Designing a nanobody against an ArsR/SmtB family transcription factor

This site poses a problem of mixed chemistry. Its mostly helical surface sets nonpolar side chains and a tyrosine ring among histidines, a glutamine and charged groups, so a binder must cover the greasy parts without leaving polar atoms short of partners. The target is an ArsR/SmtB family transcription factor from Microbacteriaceae. All structures here are models, and every effect on binding is a prediction drawn from them rather than a measurement.

Target sequence: MERSILVDSTATPAITPEDADVARAVRVLALLAEPTRFRIILATQYGPMSVNHLADIVERSPAAVSQHLAKLRAAGLVRRESHGNQAFYSAVDEHAIAIAHAVAMQAEHHADGTSSQHHAGENPT

Starting nanobody: QVQLVESGGGSVQAGGSLRLSCAASGNTYSIQVMGWFRQGPGKEREGVASIIRIADLKYYTDSVKGRFTISQDNAKNTIYLQMNSLKPEDTAMYFCAGAPPGSGPLDIPESYAYWGRGTQVTVSS

This is the structural model for those sequences.
């Protein structure tokens, strides 16, 4: 005798609000796992910035920066504004900004040696 | 509890070079961006160059691109402004400024929480 299984014929399994938040967080991490997009988020938290200014800051072509901005904008991580005939971008997603900042601070602590053992320096002062 | 101290100002003939320094002391963990502003005679204070300390991301106003270079020495909590090909219109009081994360646009004085006293740069023709 096979055991009956209740199947919801209308759907894939429902995503709970908590599962949707985790999926969004993971998507943000995936978008930030590219060095240029990571730098763009760090820079645009001080926006608004034009594509040309971002290209200079992140040392990439304006075309490459525009492609990265399109991905970030589609995911709701940056906002585009027009001022005259130029487009300007600002980082607007608090989750992406907080993640980028926390990871950047962690990287600074490792380079700064604040989290290291005392093996790197025997300087008494 | 943050103190910013500029040095390296002076007088130079057009075409010359100067290097400004700004040493930060106190609770420098609250400073995630540092930059240079200048104020010429009868003019508003304007942004010159800024650096987002983590990731070494640099921003320049258009009038100094290619002539000025901002840099940092994280071990000394110091930023620098190398000014080459100086012009009489670069004559100004130069101020070091610092801000916490997400403070606002890099070229706007209101985005910055901490200020030095300034150092005078005079470029004669």
């Amino acid at each position: 005798m096979e055991r009956s299984i209740l199947v919801d014929s209308t759907a894939t399994p429902a995503i709970t609000p908590e599962d949707a938040d985790v999926a969004r967080a993971v998507r943000v991490l995936a978008l930030l796992a590219e060095p240029t997009r990571f730098r763009i988020i760090l820079a645009t938290q001080y926006g608004p910035m034009s594509v040309n200014h971002l290209a200079d800051i992140v040392e990439r072509s304006p075309a490459a920066v525009s492609q990265h901005l399109a991905k970030l904008r589609a995911a709701g991580l940056v906002r585009r504004e027009s001022h005259g005939n130029q487009a300007f971008y600002s980082a607007v997603d608090e989750h992406a900004i907080a993640i980028a900042h926390a990871v950047a601070m962690q990287a600074e602590h490792h380079a700064d040696g604040t989290s290291s053992q005392h093996h790197a320096g025997e300087n008494p002062t | 509890q943050v103190q910013l101290v500029e040095s390296g100002g002076g007088s130079v003939q057009a075409g010359g070079s100067l290097r400004l320094s700004c040493a930060a002391s106190g609770n420098t963990y609250s400073i995630q961006v540092m930059g240079w502003f200048r104020q010429g005679p009868g003019k508003e204070r304007e942004g010159v160059a800024s650096i987002i300390r983590i990731a070494d991301l640099k921003y320049y106003t258009d009038s100094v691109k290619g002539r000025f270079t901002i840099s940092q020495d994280n071990a000394k909590n110091t930023i620098y402004l190398q000014m080459n090909s100086l012009k009489p219109e670069d004559t100004a009081m130069y101020f070091c400024a610092g801000a916490p994360p997400g403070s606002g646009p890099l070229d706007i004085p209101e985005s910055y929480a901490y200020w030095g006293r300034g150092t005078q740069v005079t470029v004669s023709s």

Residues are numbered sequentially along each chain, not by an antibody scheme. At the start, the binder's Val33, Ile52 and Leu106 surround target Tyr46. In its CDR2 loop, Ile54 rests on target Ala104, while Leu57 and Tyr59 cover target Ile57. Binder Arg53 and Lys65 form salt bridges with target Glu108 and Asp56, respectively. Each design mutates the current lead, initially this nanobody, and is compared with it.

1. True or false: serine in place of the binder's Gly104 would cost it some predicted binding. True, and the loss is large. This CDR3 glycine only grazes target Tyr46, and with serine the model cannot place the binder reliably. Glycine permits backbone shapes that other residues resist, which may matter in this version of the loop. The mutation is dropped.

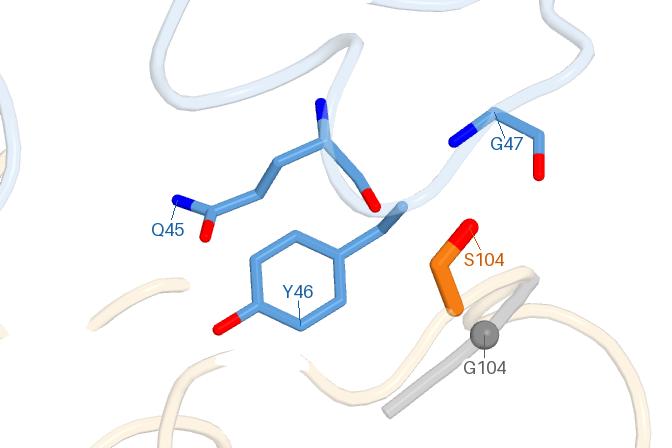
Serine in place of binder Gly104, overlaid on the earlier pose near target Gln45, Tyr46 and Gly47, with the old residue gray, the new one orange and the target's residues blue. Dashes in these pictures mark polar contacts in a single prediction; the text follows the consensus of the predictions, so the two can differ.

2. Evaluate asparagine in place of the binder's Ile54: better binder, worse binder, or equivalent? A much worse binder, by prediction. Isoleucine lies against target Ala104, whereas the mutant has no dependable pose. A polar amide is probably a poor cover for alanine's methyl group, which offers no hydrogen bond. Ile54 stays.

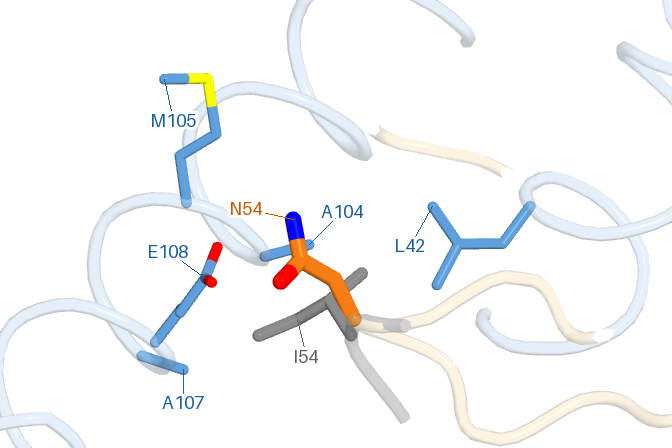
Asparagine in place of binder Ile54, overlaid on the earlier pose near target Leu42, Ala104, Met105 and Glu108.

3. With tyrosine in place of the binder's Gln32 and phenylalanine in place of its Pro101, is predicted binding tightened or loosened? Greatly loosened, by the look of it. Gln32 in CDR1 brushes target Tyr46 and His101, and Pro101 in CDR3 sits against that same histidine. The mutant's placement is uncertain. Two new rings may crowd this spot, but neither can be blamed separately, and neither is kept.

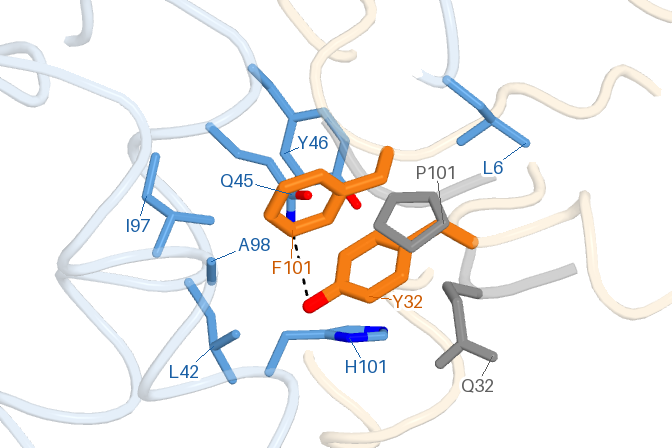
Tyrosine and phenylalanine in place of binder Gln32 and Pro101, with target Gln45, Tyr46, Ile97 and His101.

4. True or false: phenylalanine in place of the binder's Leu57 would weaken modeled binding. True, severely. Leucine nestles among target Arg39, Ala43 and Ile57, and no convincing complex emerges with phenylalanine. Both are hydrophobic, so the likely trouble is the size and rigidity of the ring. Leu57 remains.

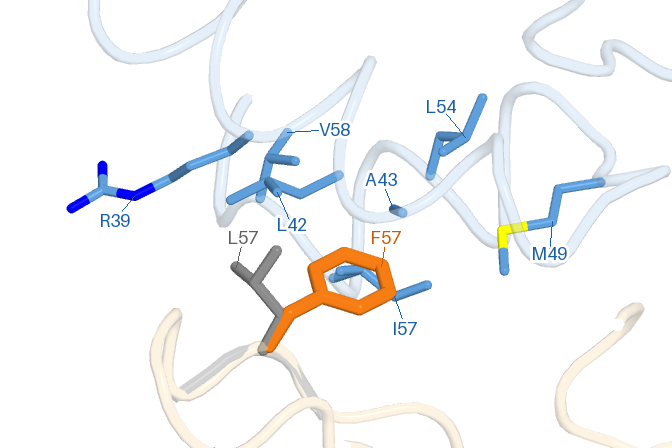
Phenylalanine in place of binder Leu57, overlaid on the earlier pose near target Arg39, Ala43 and Ile57.

5. Is a design with arginine in place of the binder's Pro101 better, worse, or equivalent? Far better, as predicted. Arginine keeps proline's contact with target His101 and also lies along target Gln45, while binder Gln32 gains a hydrogen bond to the histidine. No salt bridge appears for the arginine, so the benefit plausibly comes from a long, flexible, polar-tipped side chain suiting polar neighbors. This becomes the current lead.

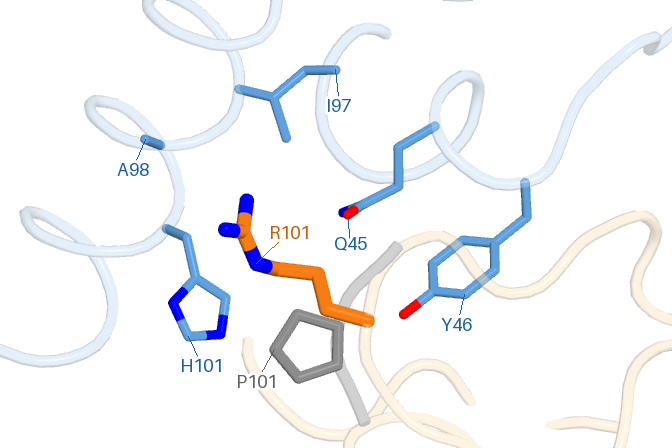
Arginine in place of binder Pro101, with target Gln45, Tyr46, Ile97 and His101.

6. Do aspartate in place of the binder's Tyr59 and serine in place of its Gly104 tighten or loosen the modeled complex? They appear to loosen it greatly. Tyr59 covers target His53 and Ile57, and Gly104 skims target Tyr46 and Gly47; the mutant finds no reliable placement. Serine alone was damaging in design 1, so this says little about aspartate. The lead is unchanged.

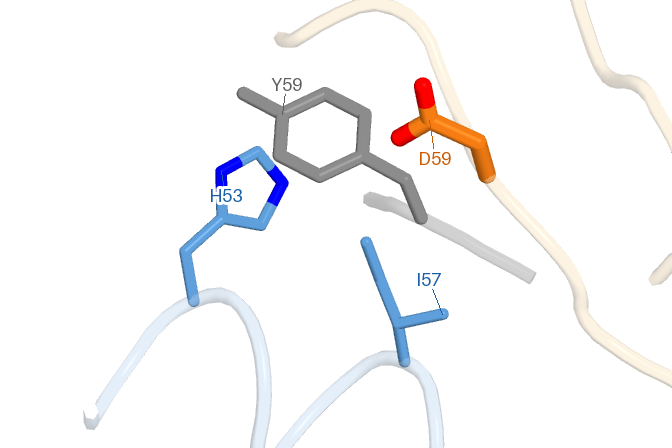
Aspartate in place of binder Tyr59, with target His53 and Ile57.

7. True or false: methionine in place of the binder's Ile52, with glutamate in place of its Gly102, would cost predicted binding. True, a great deal is lost. Ile52 fits against target Ala43 and Tyr46, and Gly102 lightly touches target Gln45 and Tyr46. The model cannot settle the mutant's position. Losing a compact branched side chain or squeezing a charge into the loop could each be responsible. Both mutations are discarded.

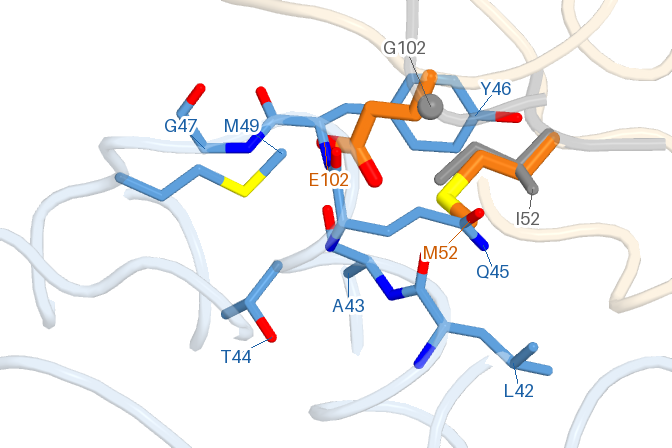
Methionine and glutamate in place of binder Ile52 and Gly102, overlaid on the earlier pose near target Ala43, Gln45 and Tyr46.

8. Evaluate arginine in place of the binder's Tyr29 together with aspartate in place of its Tyr59: better, worse, or equivalent? Worse, in the prediction. Position 29 in CDR1, previously without a steady contact, now hydrogen-bonds to target His109. Asp59 still meets target His53 and Ile57, adding a hydrogen bond to the former and a contact with target Tyr46. Binder Ser50 also hydrogen-bonds to that tyrosine. But the pose shifts: binder Val33 and Leu106 come off Tyr46, and binder Arg101 leaves target Gln45. The new polar bonds apparently fail to repay the lost packing, and the lead stands.

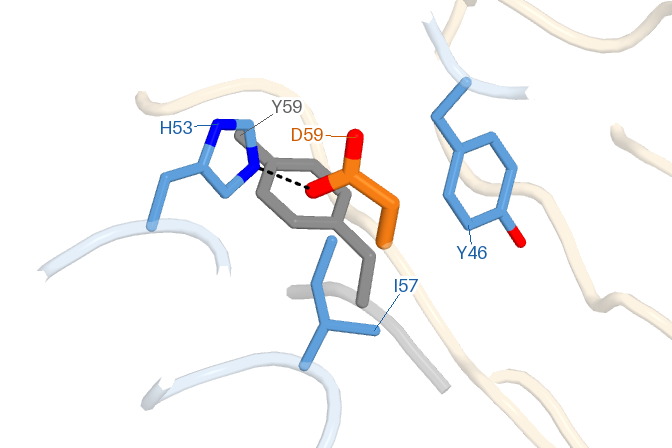
Aspartate in place of binder Tyr59, with target Tyr46, His53 and Ile57.

9. With aspartate in place of the binder's Gln32 and leucine in place of its Val33, is predicted binding tightened or loosened? Tightened, it seems. Position 32 trades its hydrogen bond to target His101 for one to target Tyr46, and Leu33 lies against that tyrosine as valine did. A carboxylate suits a phenolic hydroxyl, and a larger aliphatic group may cover the ring better, though their contributions cannot be separated. Both enter the current lead.

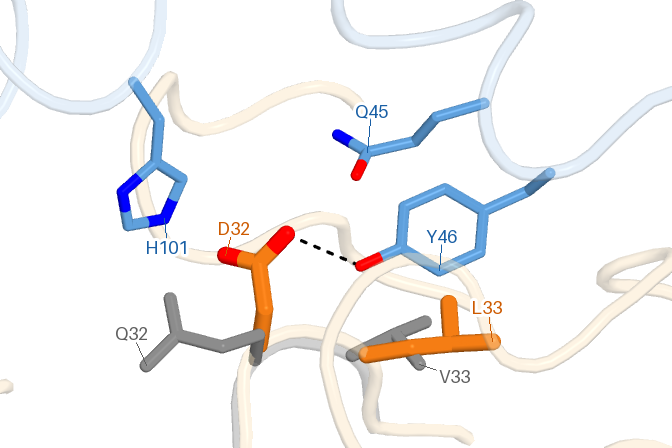
Aspartate and leucine in place of binder Gln32 and Val33, with target Gln45, Tyr46 and His101.

10. True or false: serine in place of the binder's Tyr29 and leucine in place of its Tyr59 would reduce predicted binding. False; it improves. Neither residue at 29 holds a steady contact, and Leu59 covers target His53 and Ile57 as tyrosine did. Binder Leu57 even loses its contact with target Ala43, and binder Leu106 its contact with target Met49. The contacts do not explain the gain. Both mutations are carried forward.

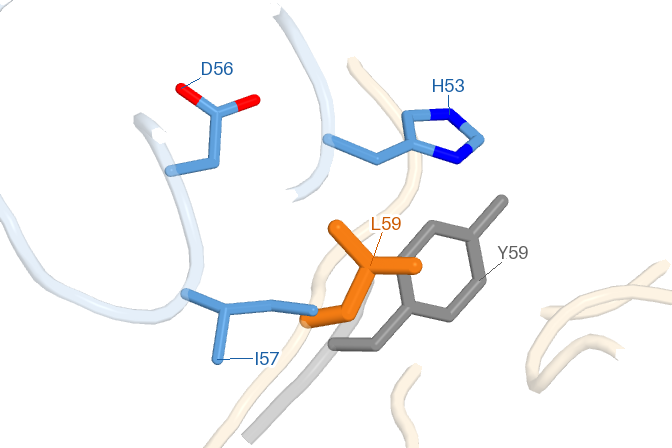
Leucine in place of binder Tyr59, with target His53, Asp56 and Ile57.

11. Does leucine in place of the binder's Arg101 make a better, worse, or equivalent design? A far worse one, as modeled. Arginine rests against target His101, while the leucine mutant has no trustworthy pose. As in design 5, arginine outdoes a shorter nonpolar residue, suggesting that its reach or its charged tip matters. Arg101 stays.

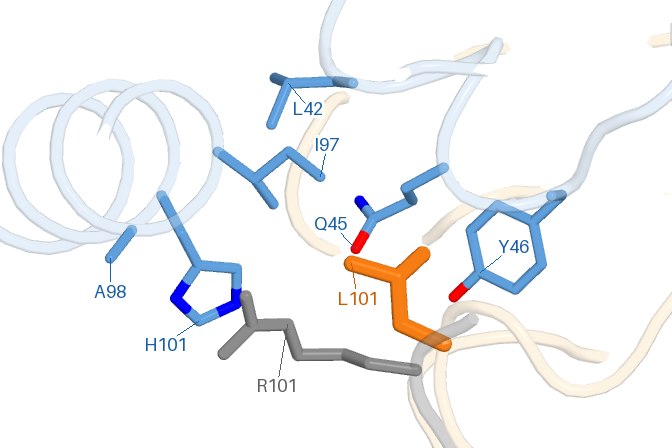
Leucine in place of binder Arg101, overlaid on the earlier pose near target Gln45, Tyr46 and His101.

12. With threonine in place of the binder's Gly102 and glycine in place of its Pro105, is computed binding tightened or loosened? Sharply loosened, by all appearances. Position 102 still just brushes target Gln45 and Tyr46. Position 105 keeps a light touch on Tyr46 but loses those on target Gly47 and Pro48, and binder Leu106 regains target Met49. Such small changes hardly account for the loss; swapping out a glycine and a proline may disturb CDR3's preferred shape. Neither mutation is kept.

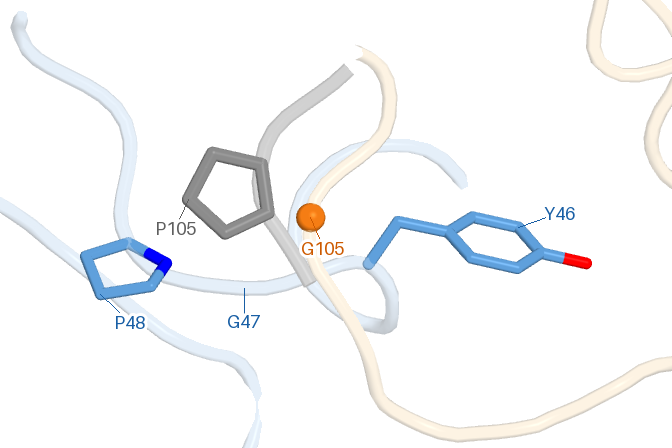
Glycine in place of binder Pro105, with target Tyr46, Gly47 and Pro48.

13. True or false: glutamate in place of the binder's Asp32 and tyrosine in place of its Leu59 would give up some predicted binding. True, binding is lost. Glu32 lacks aspartate's hydrogen bond to target Tyr46 and only skims that residue and target His101. Tyr59 meets target His53 and Ile57 as leucine did, and binder Leu106 recovers target Met49. The extra methylene may misplace the carboxylate, but the returning tyrosine could also contribute. The lead holds.

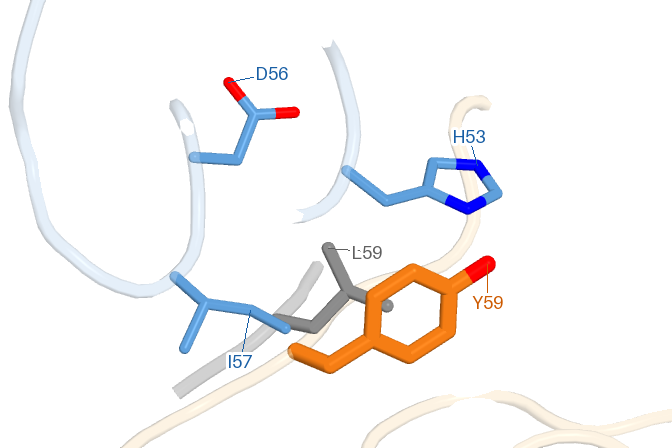
Tyrosine in place of binder Leu59, with target His53, Asp56 and Ile57.

14. Evaluate leucine in place of both the binder's Ile54 and its Arg101: better, worse, or equivalent? Much worse, by prediction. In the current lead, Ile54 fits among target Leu42, His101, Ala104 and Met105. The mutant adopts a different pose, in which Leu54 has no steady contact and binder Leu101 lies on target Tyr46 instead of target His101. Design 11 suggests that losing arginine is enough to explain the drop. Both mutations are set aside.

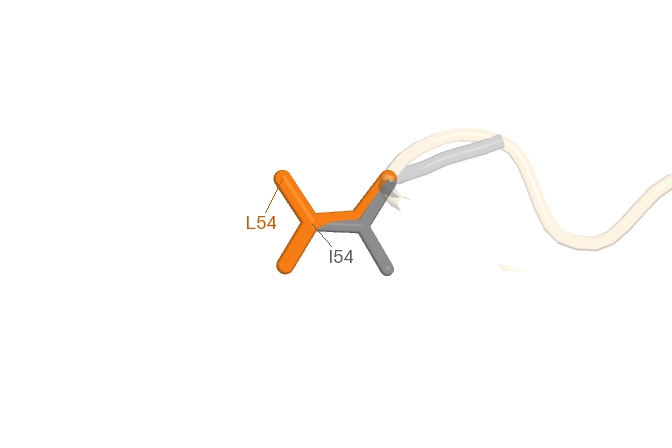
Leucine in place of binder Ile54, with the earlier binder overlaid on the new pose and no target residue near enough to draw.

15. With leucine in place of the binder's Ile54 and serine in place of its Gly104, is predicted binding tightened or loosened? Loosened, by the look of it. Leu54 keeps target His101, Ala104 and Met105 but loses target Leu42. Ser104 presses against target Tyr46, which glycine only grazed, and binder Leu106 gains a backbone hydrogen bond with that tyrosine and a contact with target Met49. Serine can thus be accommodated here, yet the added contacts bring no net benefit. Either altered branching at 54 or a constrained loop may be the cost, and neither mutation is adopted.

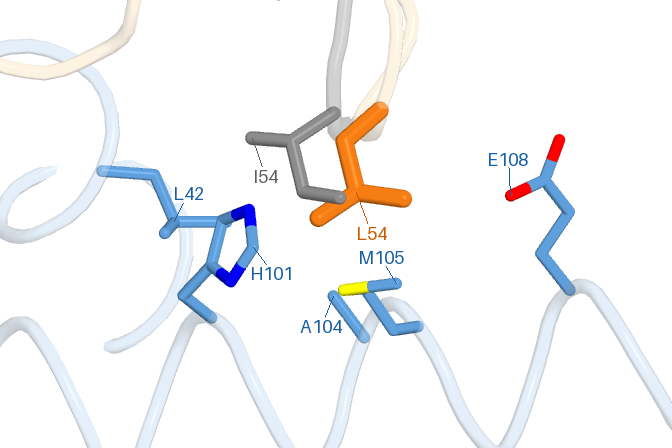
Leucine in place of binder Ile54, with target Leu42, His101, Ala104 and Met105.

The best overall is design 10, which carries Ser29, Asp32, Leu33, Leu59 and Arg101. It is predicted to bind far better than the starting nanobody, and its interface is modeled with confidence.

Final sequence: QVQLVESGGGSVQAGGSLRLSCAASGNTSSIDLMGWFRQGPGKEREGVASIIRIADLKLYTDSVKGRFTISQDNAKNTIYLQMNSLKPEDTAMYFCAGAPRGSGPLDIPESYAYWGRGTQVTVSS

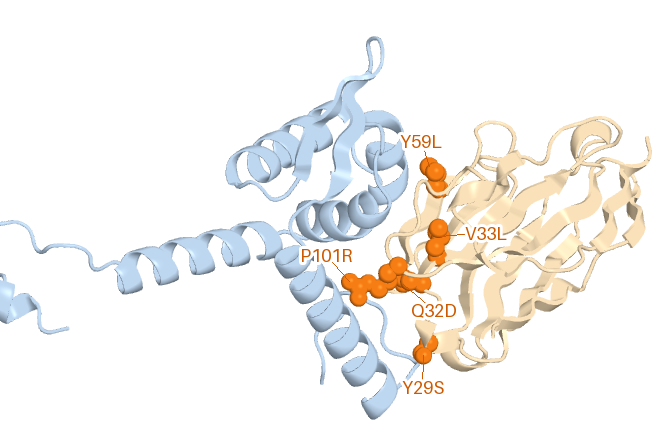
The whole final complex, with the target pale blue, the binder pale orange and the side chains that differ from the start as orange spheres.

What does this target want from a binder? The predictions favor surrounding target Tyr46 with aliphatic side chains, from binder Leu33, Ile52 and Leu106, plus a short hydrogen-bond acceptor at binder position 32. They favor isoleucine at 54 for the patch of target Leu42, His101, Ala104 and Met105, and leucines at 57 and 59 over target Ile57. The clearest single gain is the binder's long, polar-tipped Arg101 against target His101. In the framework, binder Lys65 pairs with target Asp56 and binder Asn74 hydrogen-bonds to target Glu108, while binder Asp62 sits close to the like-charged Asp56; none of these three positions is varied here.

The predictions argue against asparagine at binder position 54, phenylalanine at 57 and leucine at 101. They also favor leaving the binder's Gly102, Gly104 and Pro105 alone, although only Gly104 is tested by itself. Added hydrogen bonds are no guarantee of a predicted gain, particularly when they come at the expense of packing around target Tyr46.